# Editing an antibody Fv against an archaeal histone

The target is a histone from Archaea: MVELPIAAVDRIIRKAGGQRVSENAAEELAEILEEKGLEIASEAAELSEHAGRKTVRDEDIRLADRRK

The starting Fv, with its heavy and light chains each numbered sequentially: VH: QVQLQQSGAELMKPGASVKISCKATGYTFTRRWMAWVKQRPGHGLEWIGEIDPSNGYTNYNEKFKGKATFTADTSSNTAYMQLSSLTSEDSAVYYCARFSPSGRYLAYWGQGTTLTVSS VL: DIQMTQTTSSLSASLGDRVTISCRASQDISKYLNWYQQKPDGTVKLLIYYARILASGVPSRFSGSGSGTDYSLTISNLEQEDIATYFCQQRYGNPATFGGGTKLEIK

The predicted pose of the binder on its target:
């Protein structure tokens, strides 16, 4: 099940190149982005736990992204 | 719901070939790679290889090159694995499984197909 | 090839117990470590991917942890339906490889 709105992902593709976008392209990118997002979020959650926090902060996301 | 339905059990003689099918429903067949996995009794799982149904591209574990051949029929949404020159070492349960988008894990598995090779 | 080792091949526990299954990789696999459950009837399903992300529909009593070469699967509050063999698997390198499995029995 895709959580990201397909229309938002469609807009991302259009912004990157201005090209025509198939519905399948936006759906495909949405699934890829969700998987990558979960990996980054999992790393960030682990970082917050190590810091003794129950809240994931933007700094955890930035650090998780850099380590990937 | 994603489902992978495999063909039934096979009893084969040494030297023969067999073709195991895996019919996919509940998703767009050409959008995801399909893997094949072997499990011998009392042994772990072995990755045999994978196929991209959209273009027929394959990656084989070197151990299974020459033994296994993958094909995909997009008109029937069915992946196939052929095993050639069968020996008793090929007696196992074989699974098809569909990859995640990234190819990092096997999100859905078929029910398995038991192959018995005996003289 | 990256070798995956599950040193415990068989494990017995009581209902309600907390059990931990270990998996070790022969090299750093950067958390690209998955856990699969194989029921006695042969049915296989994904439990956990990327070391700690629960697959959809998997009960929260399952959890994963680890990094580098050392990983584990923990089942809290063990239930009868958890009778199964548990396999770890890496997909950091090619070929993908599986641990030998840990069979969990309820005594």
């Amino acid at each position: 099940m895709v959580e990201l709105p397909i229309a938002a992902v469609d807009r991302i593709i259009r912004k990157a190149g201005g090209q025509r976008v198939s519905e399948n392209a936006a759906e495909e990118l949405a699934e890829i982005l969700e998987e990558k997002g979960l990996e980054i979020a999992s790393e960030a959650a682990e970082l917050s736990e190590h810091a003794g926090r129950k809240t994931v902060r933007d700094e955890d996301i930035r650090l998780a992204d850099r380590r990937k | 719901q994603v489902q992978l339905q495999q063909s039934g059990a096979e009893l084969m003689k040494p030297g023969a070939s067999v073709k195991i099918s895996c019919k996919a429903t509940g998703y767009t067949f050409t959008r995801r790679w399909m893997a094949w996995v072997k499990q011998r009794p009392g042994h772990g799982l072995e990755w045999i290889g994978e196929i991209d149904p959209s273009n027929g591209y394959t990656n084989y574990n070197e151990k299974f090159k020459g033994k296994a051949t993958f094909t995909a029929d997009t008109s029937s949404n069915t992946a196939y694995m052929q095993l050639s020159s069968l020996t008793s070492e090929d007696s196992a349960v074989y699974y098809c499984a569909r990859f995640s988008p990234s190819g990092r894990y096997l999100a859905y598995w078929g029910q398995g197909t038991t192959l018995t090779v005996s003289s | 090839d990256i070798q995956m080792t599950q040193t415990t091949s068989s494990l017995s526990a009581s209902l309600g117990d907390r059990v931990t299954i270990s998996c070790r990789a022969s090299q750093d696999i950067s958390k690209y470590l998955n856990w699969y459950q194989q029921k006695p009837d042969g049915t296989v399903k994904l439990l956990i991917y990327y070391a700690r992300i629960l697959a959809s529909g998997v009960p929260s009593r399952f959890s994963g942890s680890g990094s580098g070469t050392d990983y584990s699967l923990t089942i809290s509050n063990l239930e009868q339906e958890d009778i199964a063999t548990y396999f770890c698997q890496q997909r950091y390198g090619n070929p993908a490889t599986f641990g030998g499995g840990t069979k969990l029995e309820i005594k």

Every structure and binding outcome described here is a computational prediction, and none has been measured.

## The heavy-chain loops and light CDR-L1 and CDR-L2

What happens when heavy P101→R is paired with light R52→G? Heavy P101, in CDR-H3, only grazes target E31, I32 and E35. Light R52, in CDR-L2, hydrogen-bonds to the backbone of target S42, lies against E46 and forms a salt bridge with E49.

Computed binding goes down sharply, and the starting design remains the reference, the best design so far. The variant has no reliably predicted binding mode. Glycine cannot form the salt bridge, and losing proline may loosen CDR-H3, but the effects cannot be separated.

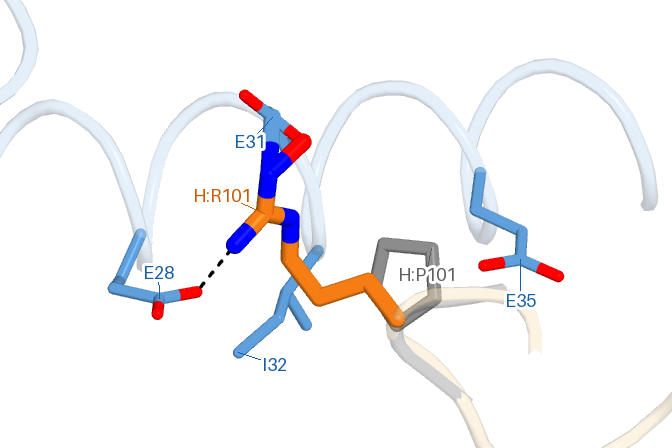
Heavy P101→R beside target E28, E31, I32 and E35, with the old side chain gray, the new one orange and target residues blue. The close-ups each come from a single predicted structure, whose polar contacts are dashed; some don't hold up in repeat predictions, and the text doesn't count them.

How does heavy R32→H fare alongside light R52→N? Heavy R32, in CDR-H1, forms salt bridges with target E28 and E31, while light R52 pairs with target E49.

The pair is predicted to diminish binding greatly, and the antibody's placement becomes uncertain. Histidine is mostly neutral and asparagine is uncharged, so the likely cost is lost positive charge at opposite ends of an acidic site.

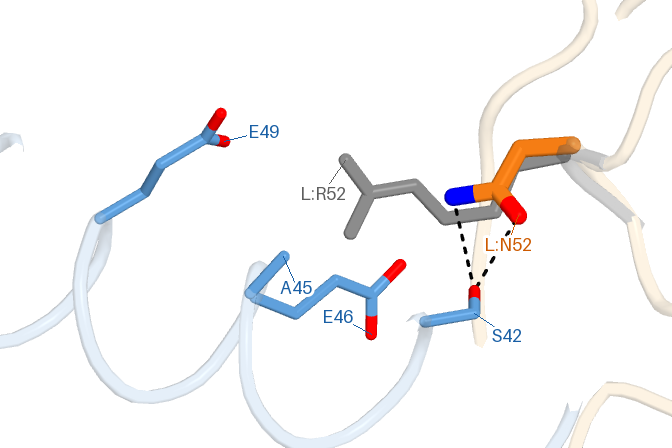
Light R52→N near target S42, A45, E46 and E49.

What follows from light Y50→F with light R52→I, both in CDR-L2? Light Y50 rests against target E39 and E43 and hydrogen-bonds to E43 and K68. Light R52 reaches target S42, E46 and E49.

These edits are expected to hurt, and no dependable complex emerges. Both remove polar groups, a hydroxyl and a guanidinium, which probably suit this charged surface better than plain hydrocarbon does.

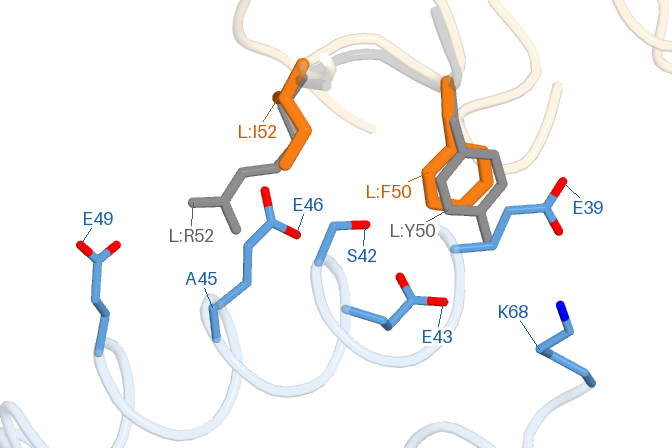
Light Y50→F and light R52→I with target E39, S42, E43, E46, E49 and K68.

What if heavy R104→Y accompanies light Y50→A? Heavy R104, in CDR-H3, only brushes target E35, whereas light Y50 engages target E39, E43 and K68.

Computed binding drops steeply, leaving no trustworthy contacts to inspect. Alanine lacks the ring and hydroxyl of light Y50, and the heavy edit removes a positive charge near the target's glutamates. Either could contribute.

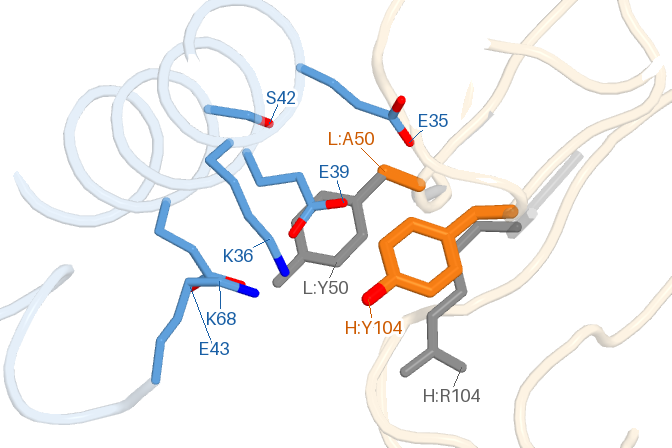
Light Y50→A and heavy R104→Y, overlaid on the reference pose, with target E35, K36, E39, S42, E43 and K68.

How does light Y32→V with light Y50→D compare with the reference? Light Y32, in CDR-L1, makes marginal contact with target E39 and K68, which are also partners of light Y50.

The variant is expected to hurt binding badly and cannot be placed with confidence. Aspartate would plausibly be repelled by target E39 and E43, though losing the aromatic rings may matter as well.

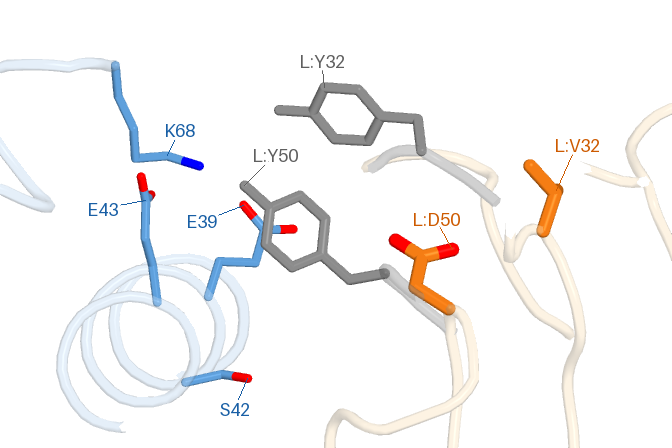
Light Y50→D and light Y32→V beside target E39, S42, E43 and K68.

What comes of heavy R32→M together with light Y32→I? The arginine pairs with target E28 and E31, and the tyrosine skims target E39 and K68.

Predicted binding falls far below the reference, and the bound arrangement is unresolved. Methionine offers much of arginine's length without its charge, so lost salt bridges are a reasonable explanation. The light edit's share is unknown.

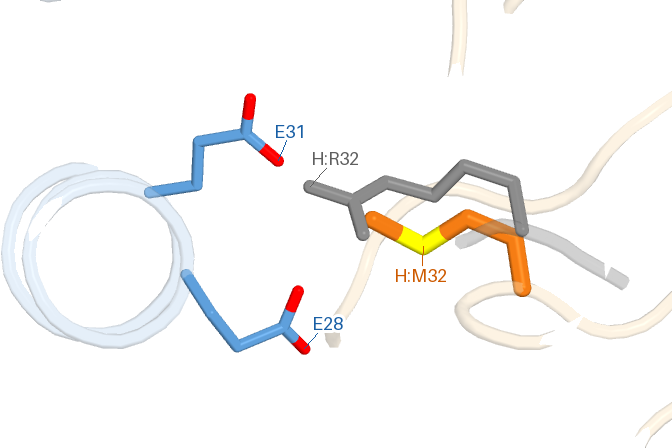
Heavy R32→M next to target E28 and E31.

## Around CDR-H3 and the neighboring loops

What is the effect of heavy S102→V with light Y49→F? Heavy S102, in CDR-H3, hydrogen-bonds to target E35 through its side chain and its backbone. Light Y49, a framework residue, just reaches target L38.

Computed binding goes up, and this variant becomes the reference. Heavy V102 keeps the backbone bond and nestles against target I32, E35 and K36, while heavy P101 now also presses on target I32. Light F49 still only grazes target L38. Better nonpolar packing around valine probably outweighs the lost serine bond, although neither edit is tested alone.

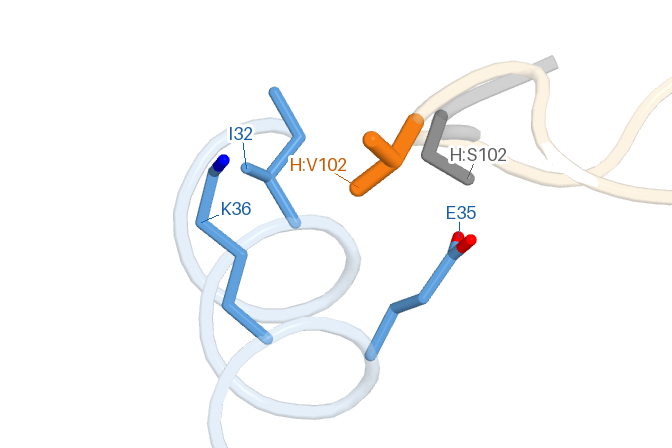
Heavy S102→V among target I32, E35 and K36.

Where do heavy R32→Y and heavy V102→P lead? Heavy R32 bridges to target E28 and E31. Heavy V102 contacts target I32, E35 and K36, with a backbone hydrogen bond to E35.

They are predicted to diminish binding severely, with no credible docked structure. Tyrosine cannot replace the charge, and proline has no backbone NH to donate to a glutamate, so each edit may remove a polar anchor.

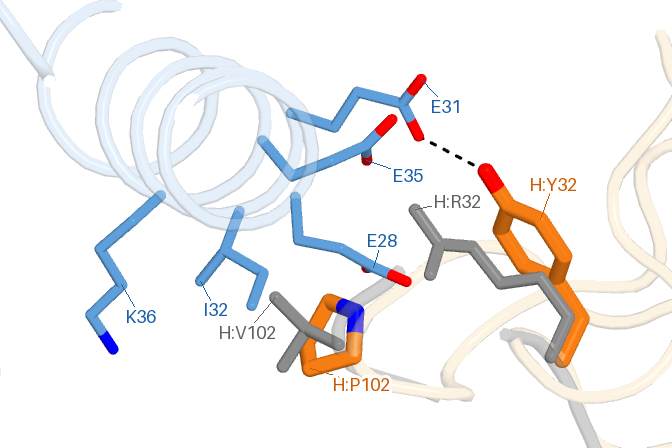
Heavy V102→P and heavy R32→Y with target E28, E31, I32, E35 and K36.

What if heavy R32→Y comes with light F49→L instead? The arginine's partners are again target E28 and E31, while light F49 sits at the edge of target L38.

Computed binding goes down a long way, and the pose is unreliable. Every variant that replaces heavy R32 suffers a large loss, which suggests that its salt bridges matter, though each also carries a second edit.

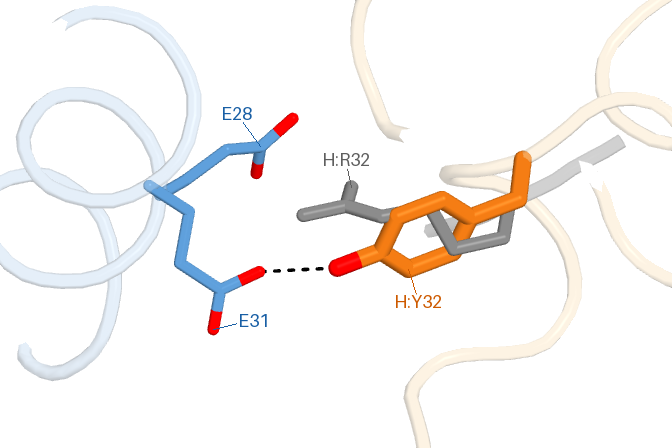
Heavy R32→Y facing target E28 and E31.

How do heavy W33→N and heavy Y105→F affect the design? Heavy W33, in CDR-H1, has no consistent contact with the histone. Heavy Y105, in CDR-H3, leans on target E35.

The pair is predicted to boost binding, and both edits pass into the new reference. Heavy N33 makes no lasting contact either, heavy F105 keeps the ring against target E35, and light Y32 gains a hydrogen bond to target E39. The loops may settle a little differently, but the contacts do not show which edit is responsible.

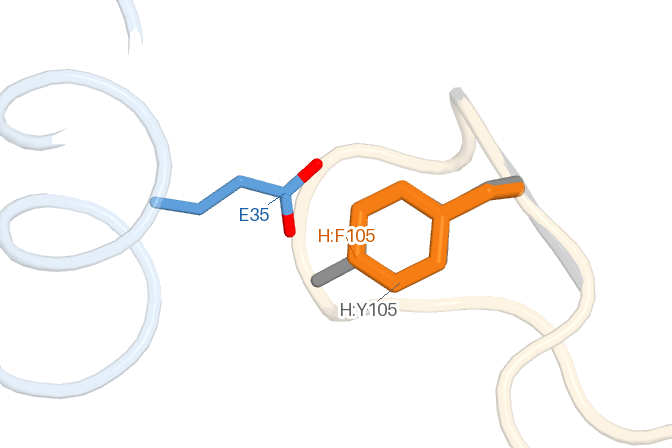
Heavy Y105→F beside target E35.

What does light P95→T do on its own? This CDR-L3 proline makes no regular contact with the target.

The edit is expected to help, and it joins the reference. Light T95 has no steady partner on the histone either, so the contacts do not explain the gain. An indirect effect on loop shape or chain pairing is possible.

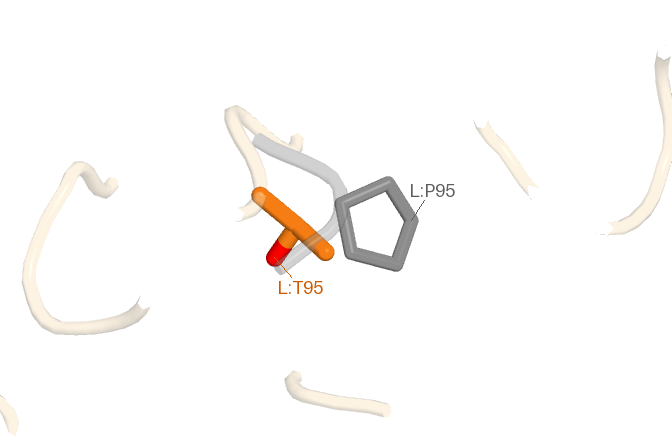
Light P95→T, with no target residue near enough to draw.

## Along the helical stretch from target E27 to E49

What results from heavy R104→N combined with light Y50→L? Heavy R104 now brushes target E35 and E39. Light Y50 lies against target E39 and E43 and hydrogen-bonds to E43 and K68.

Computed binding goes down substantially. Heavy N104 sits against target E35 and forms hydrogen bonds with E35 and E39, but light L50 retains only the packing against target E39. Light Y32 loses its packing on that glutamate, light K31 shifts its packing from target E43 to E46, and heavy R31 loses its salt bridge to target E27. The new bonds apparently cannot offset losing the tyrosine, the arginine's charge, or both.

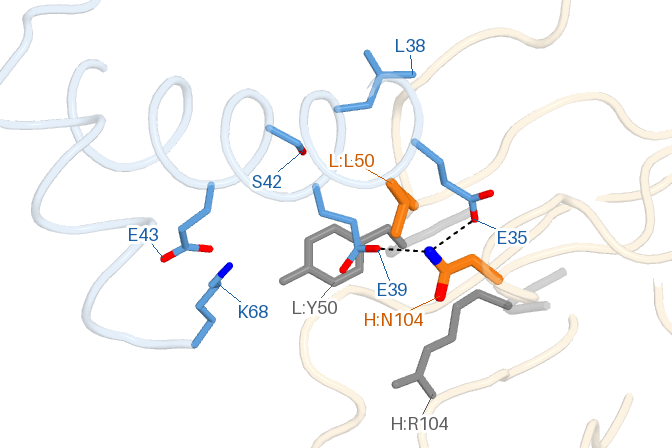
Light Y50→L and heavy R104→N with target E35, L38, E39, S42, E43 and K68.

How does light R52→F perform alone? The arginine bonds to the backbone of target S42, rests on E46 and pairs with E49.

It is predicted to diminish binding markedly. Light F52 still rests on target E46, but the hydrogen bond and salt bridge are gone, and light Y50 loses its packing against target E43. This single edit shows that the position matters in the model, and suggests that bulk cannot substitute for arginine's polar interactions.

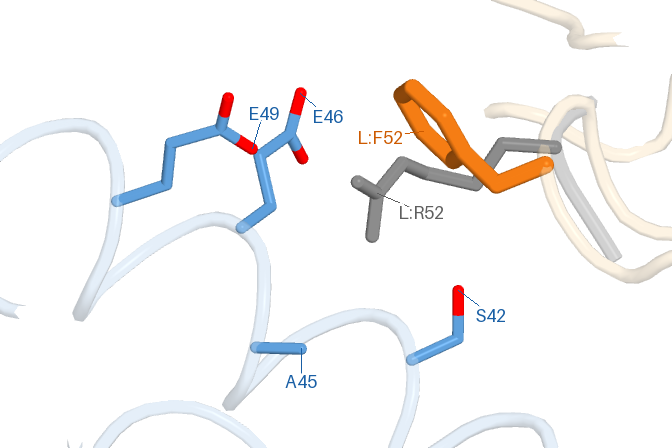
Light R52→F alongside target S42, A45, E46 and E49.

What about heavy G103→A with light I53→M? Heavy G103, in CDR-H3, scarcely meets target E35. Light I53, in CDR-L2, fits against target L38 and S42.

This variant is expected to hurt a great deal. Heavy A103 remains marginal, and light M53 keeps the packing with target S42 but loses it with L38. Light R52 gains a hydrogen bond to target S42. Branched isoleucine may fit the small hydrophobic patch better, or alanine may strain CDR-H3; the pair leaves this open.

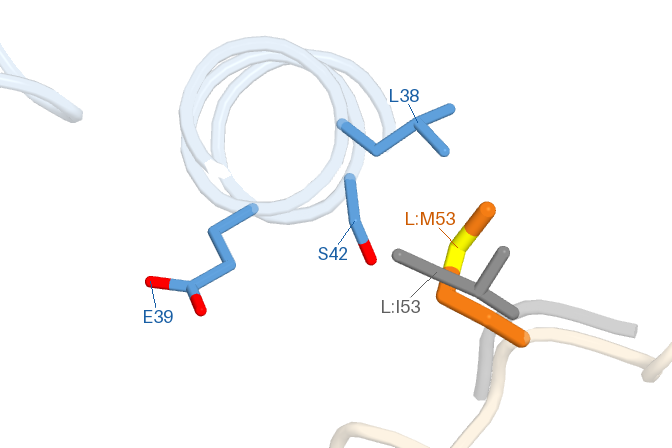
Light I53→M near target L38, E39 and S42.

What does heavy F105→V change? In the reference, the phenylalanine ring lies against target E35.

Computed binding falls sharply. Heavy V105 hardly reaches target E35, and light Y32 loses its hydrogen bond and packing with target E39. Tyrosine and phenylalanine both make the contact that valine misses, so a large ring probably fills this space and may help position the light chain.

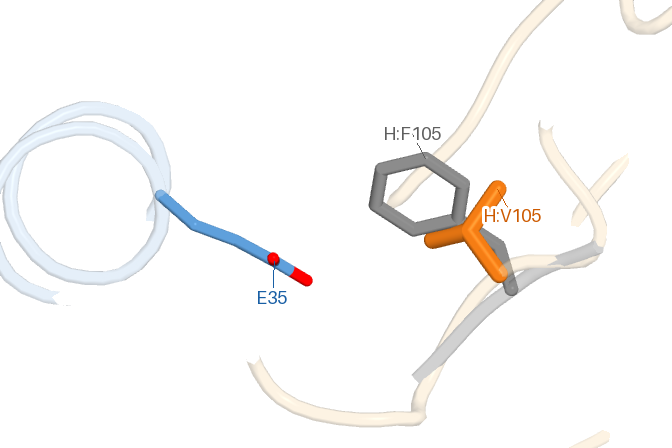
Heavy F105→V next to target E35.

How do heavy R31→H and light F49→W fare together? Heavy R31, in CDR-H1, forms salt bridges with target E27 and E28 and lies along E28. Light F49 makes only glancing contact with target L38.

Computed binding goes down. Heavy H31 touches and hydrogen-bonds to target E28 but forms no salt bridge, while light W49 spreads across target E35, L38 and E39. The added packing may fail to repay the lost charge pairing, or tryptophan may itself fit poorly.

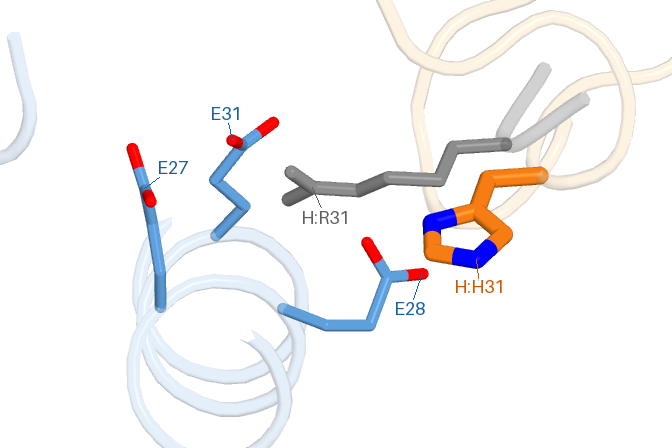
Heavy R31→H with target E27, E28 and E31.

What happens with light R52→N as the only edit? The arginine spans target S42, E46 and E49, forming its salt bridge with E49.

The edit is predicted to diminish binding greatly. Light N52 hydrogen-bonds to target S42 and E46, but the bridge to E49 disappears. Since neither polar asparagine nor bulky phenylalanine stands in for arginine, its charge and reach are the likely requirements.

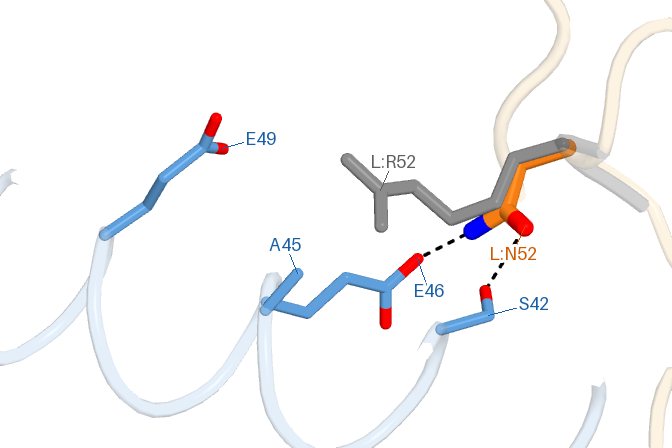
Light R52→N among target S42, A45, E46 and E49.

What does heavy S100→G do? This CDR-H3 serine hydrogen-bonds to target E35.

It is expected to hurt, so the reference stands. Heavy G100 is left with only faint contact with target E35. The missing hydroxyl is the simplest explanation, and glycine may also make the loop more mobile.

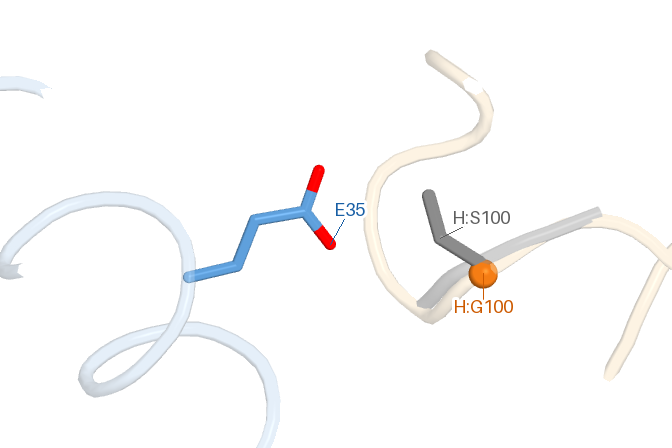
Heavy S100→G beside target E35.

## The whole interface

The best design overall carries heavy W33→N, S102→V and Y105→F, with light Y49→F and P95→T. Its predicted binding is far better than that of the start, and its interface is modelled with confidence.

Its sequence is: VH: QVQLQQSGAELMKPGASVKISCKATGYTFTRRNMAWVKQRPGHGLEWIGEIDPSNGYTNYNEKFKGKATFTADTSSNTAYMQLSSLTSEDSAVYYCARFSPVGRFLAYWGQGTTLTVSS VL: DIQMTQTTSSLSASLGDRVTISCRASQDISKYLNWYQQKPDGTVKLLIFYARILASGVPSRFSGSGSGTDYSLTISNLEQEDIATYFCQQRYGNTATFGGGTKLEIK

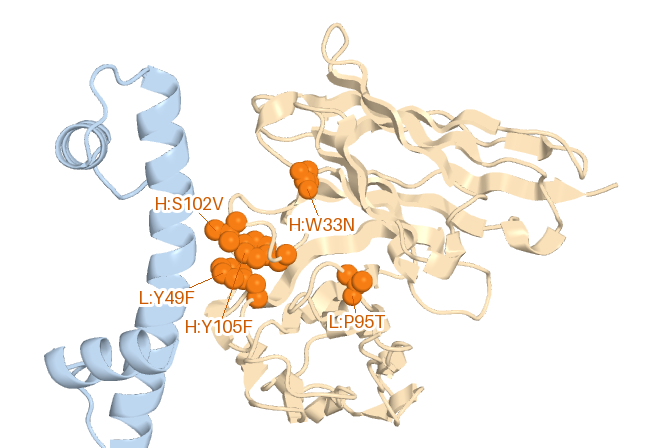
The whole final complex, with the target pale blue, the binder pale orange and side chains that differ from the start shown as orange spheres.

The predictions favor long, positively charged side chains at both ends of this glutamate-rich helical surface. At one end, heavy R31 pairs with target E27 and E28, and heavy R32 with target E28 and E31. At the other, light K31 pairs with target E43 and E46, and light R52 with target E49. The evidence is firmest for light R52, which is edited alone; light K31 is never varied.

In the middle, they favor surrounding target E35 with a hydroxyl at heavy 100, a free backbone NH at heavy 102 and an aromatic ring at heavy 105. Compact nonpolar residues suit the hydrophobic spots, with heavy P101 and V102 on target I32 and light I53 on target L38. Tyrosines at light 32 and 50 supply both packing and hydrogen bonds around target E39, E43 and K68. Positions without direct contact, such as light 95, can also raise computed binding.

The predictions argue against neutralizing the salt-bridging arginines, shrinking heavy 105 or removing the hydroxyl at heavy 100. On the weaker evidence of paired edits, they also disfavor replacing light Y50 or putting proline at heavy 102. In these variants, extra contacts do not restore computed binding once a salt-bridging arginine is replaced.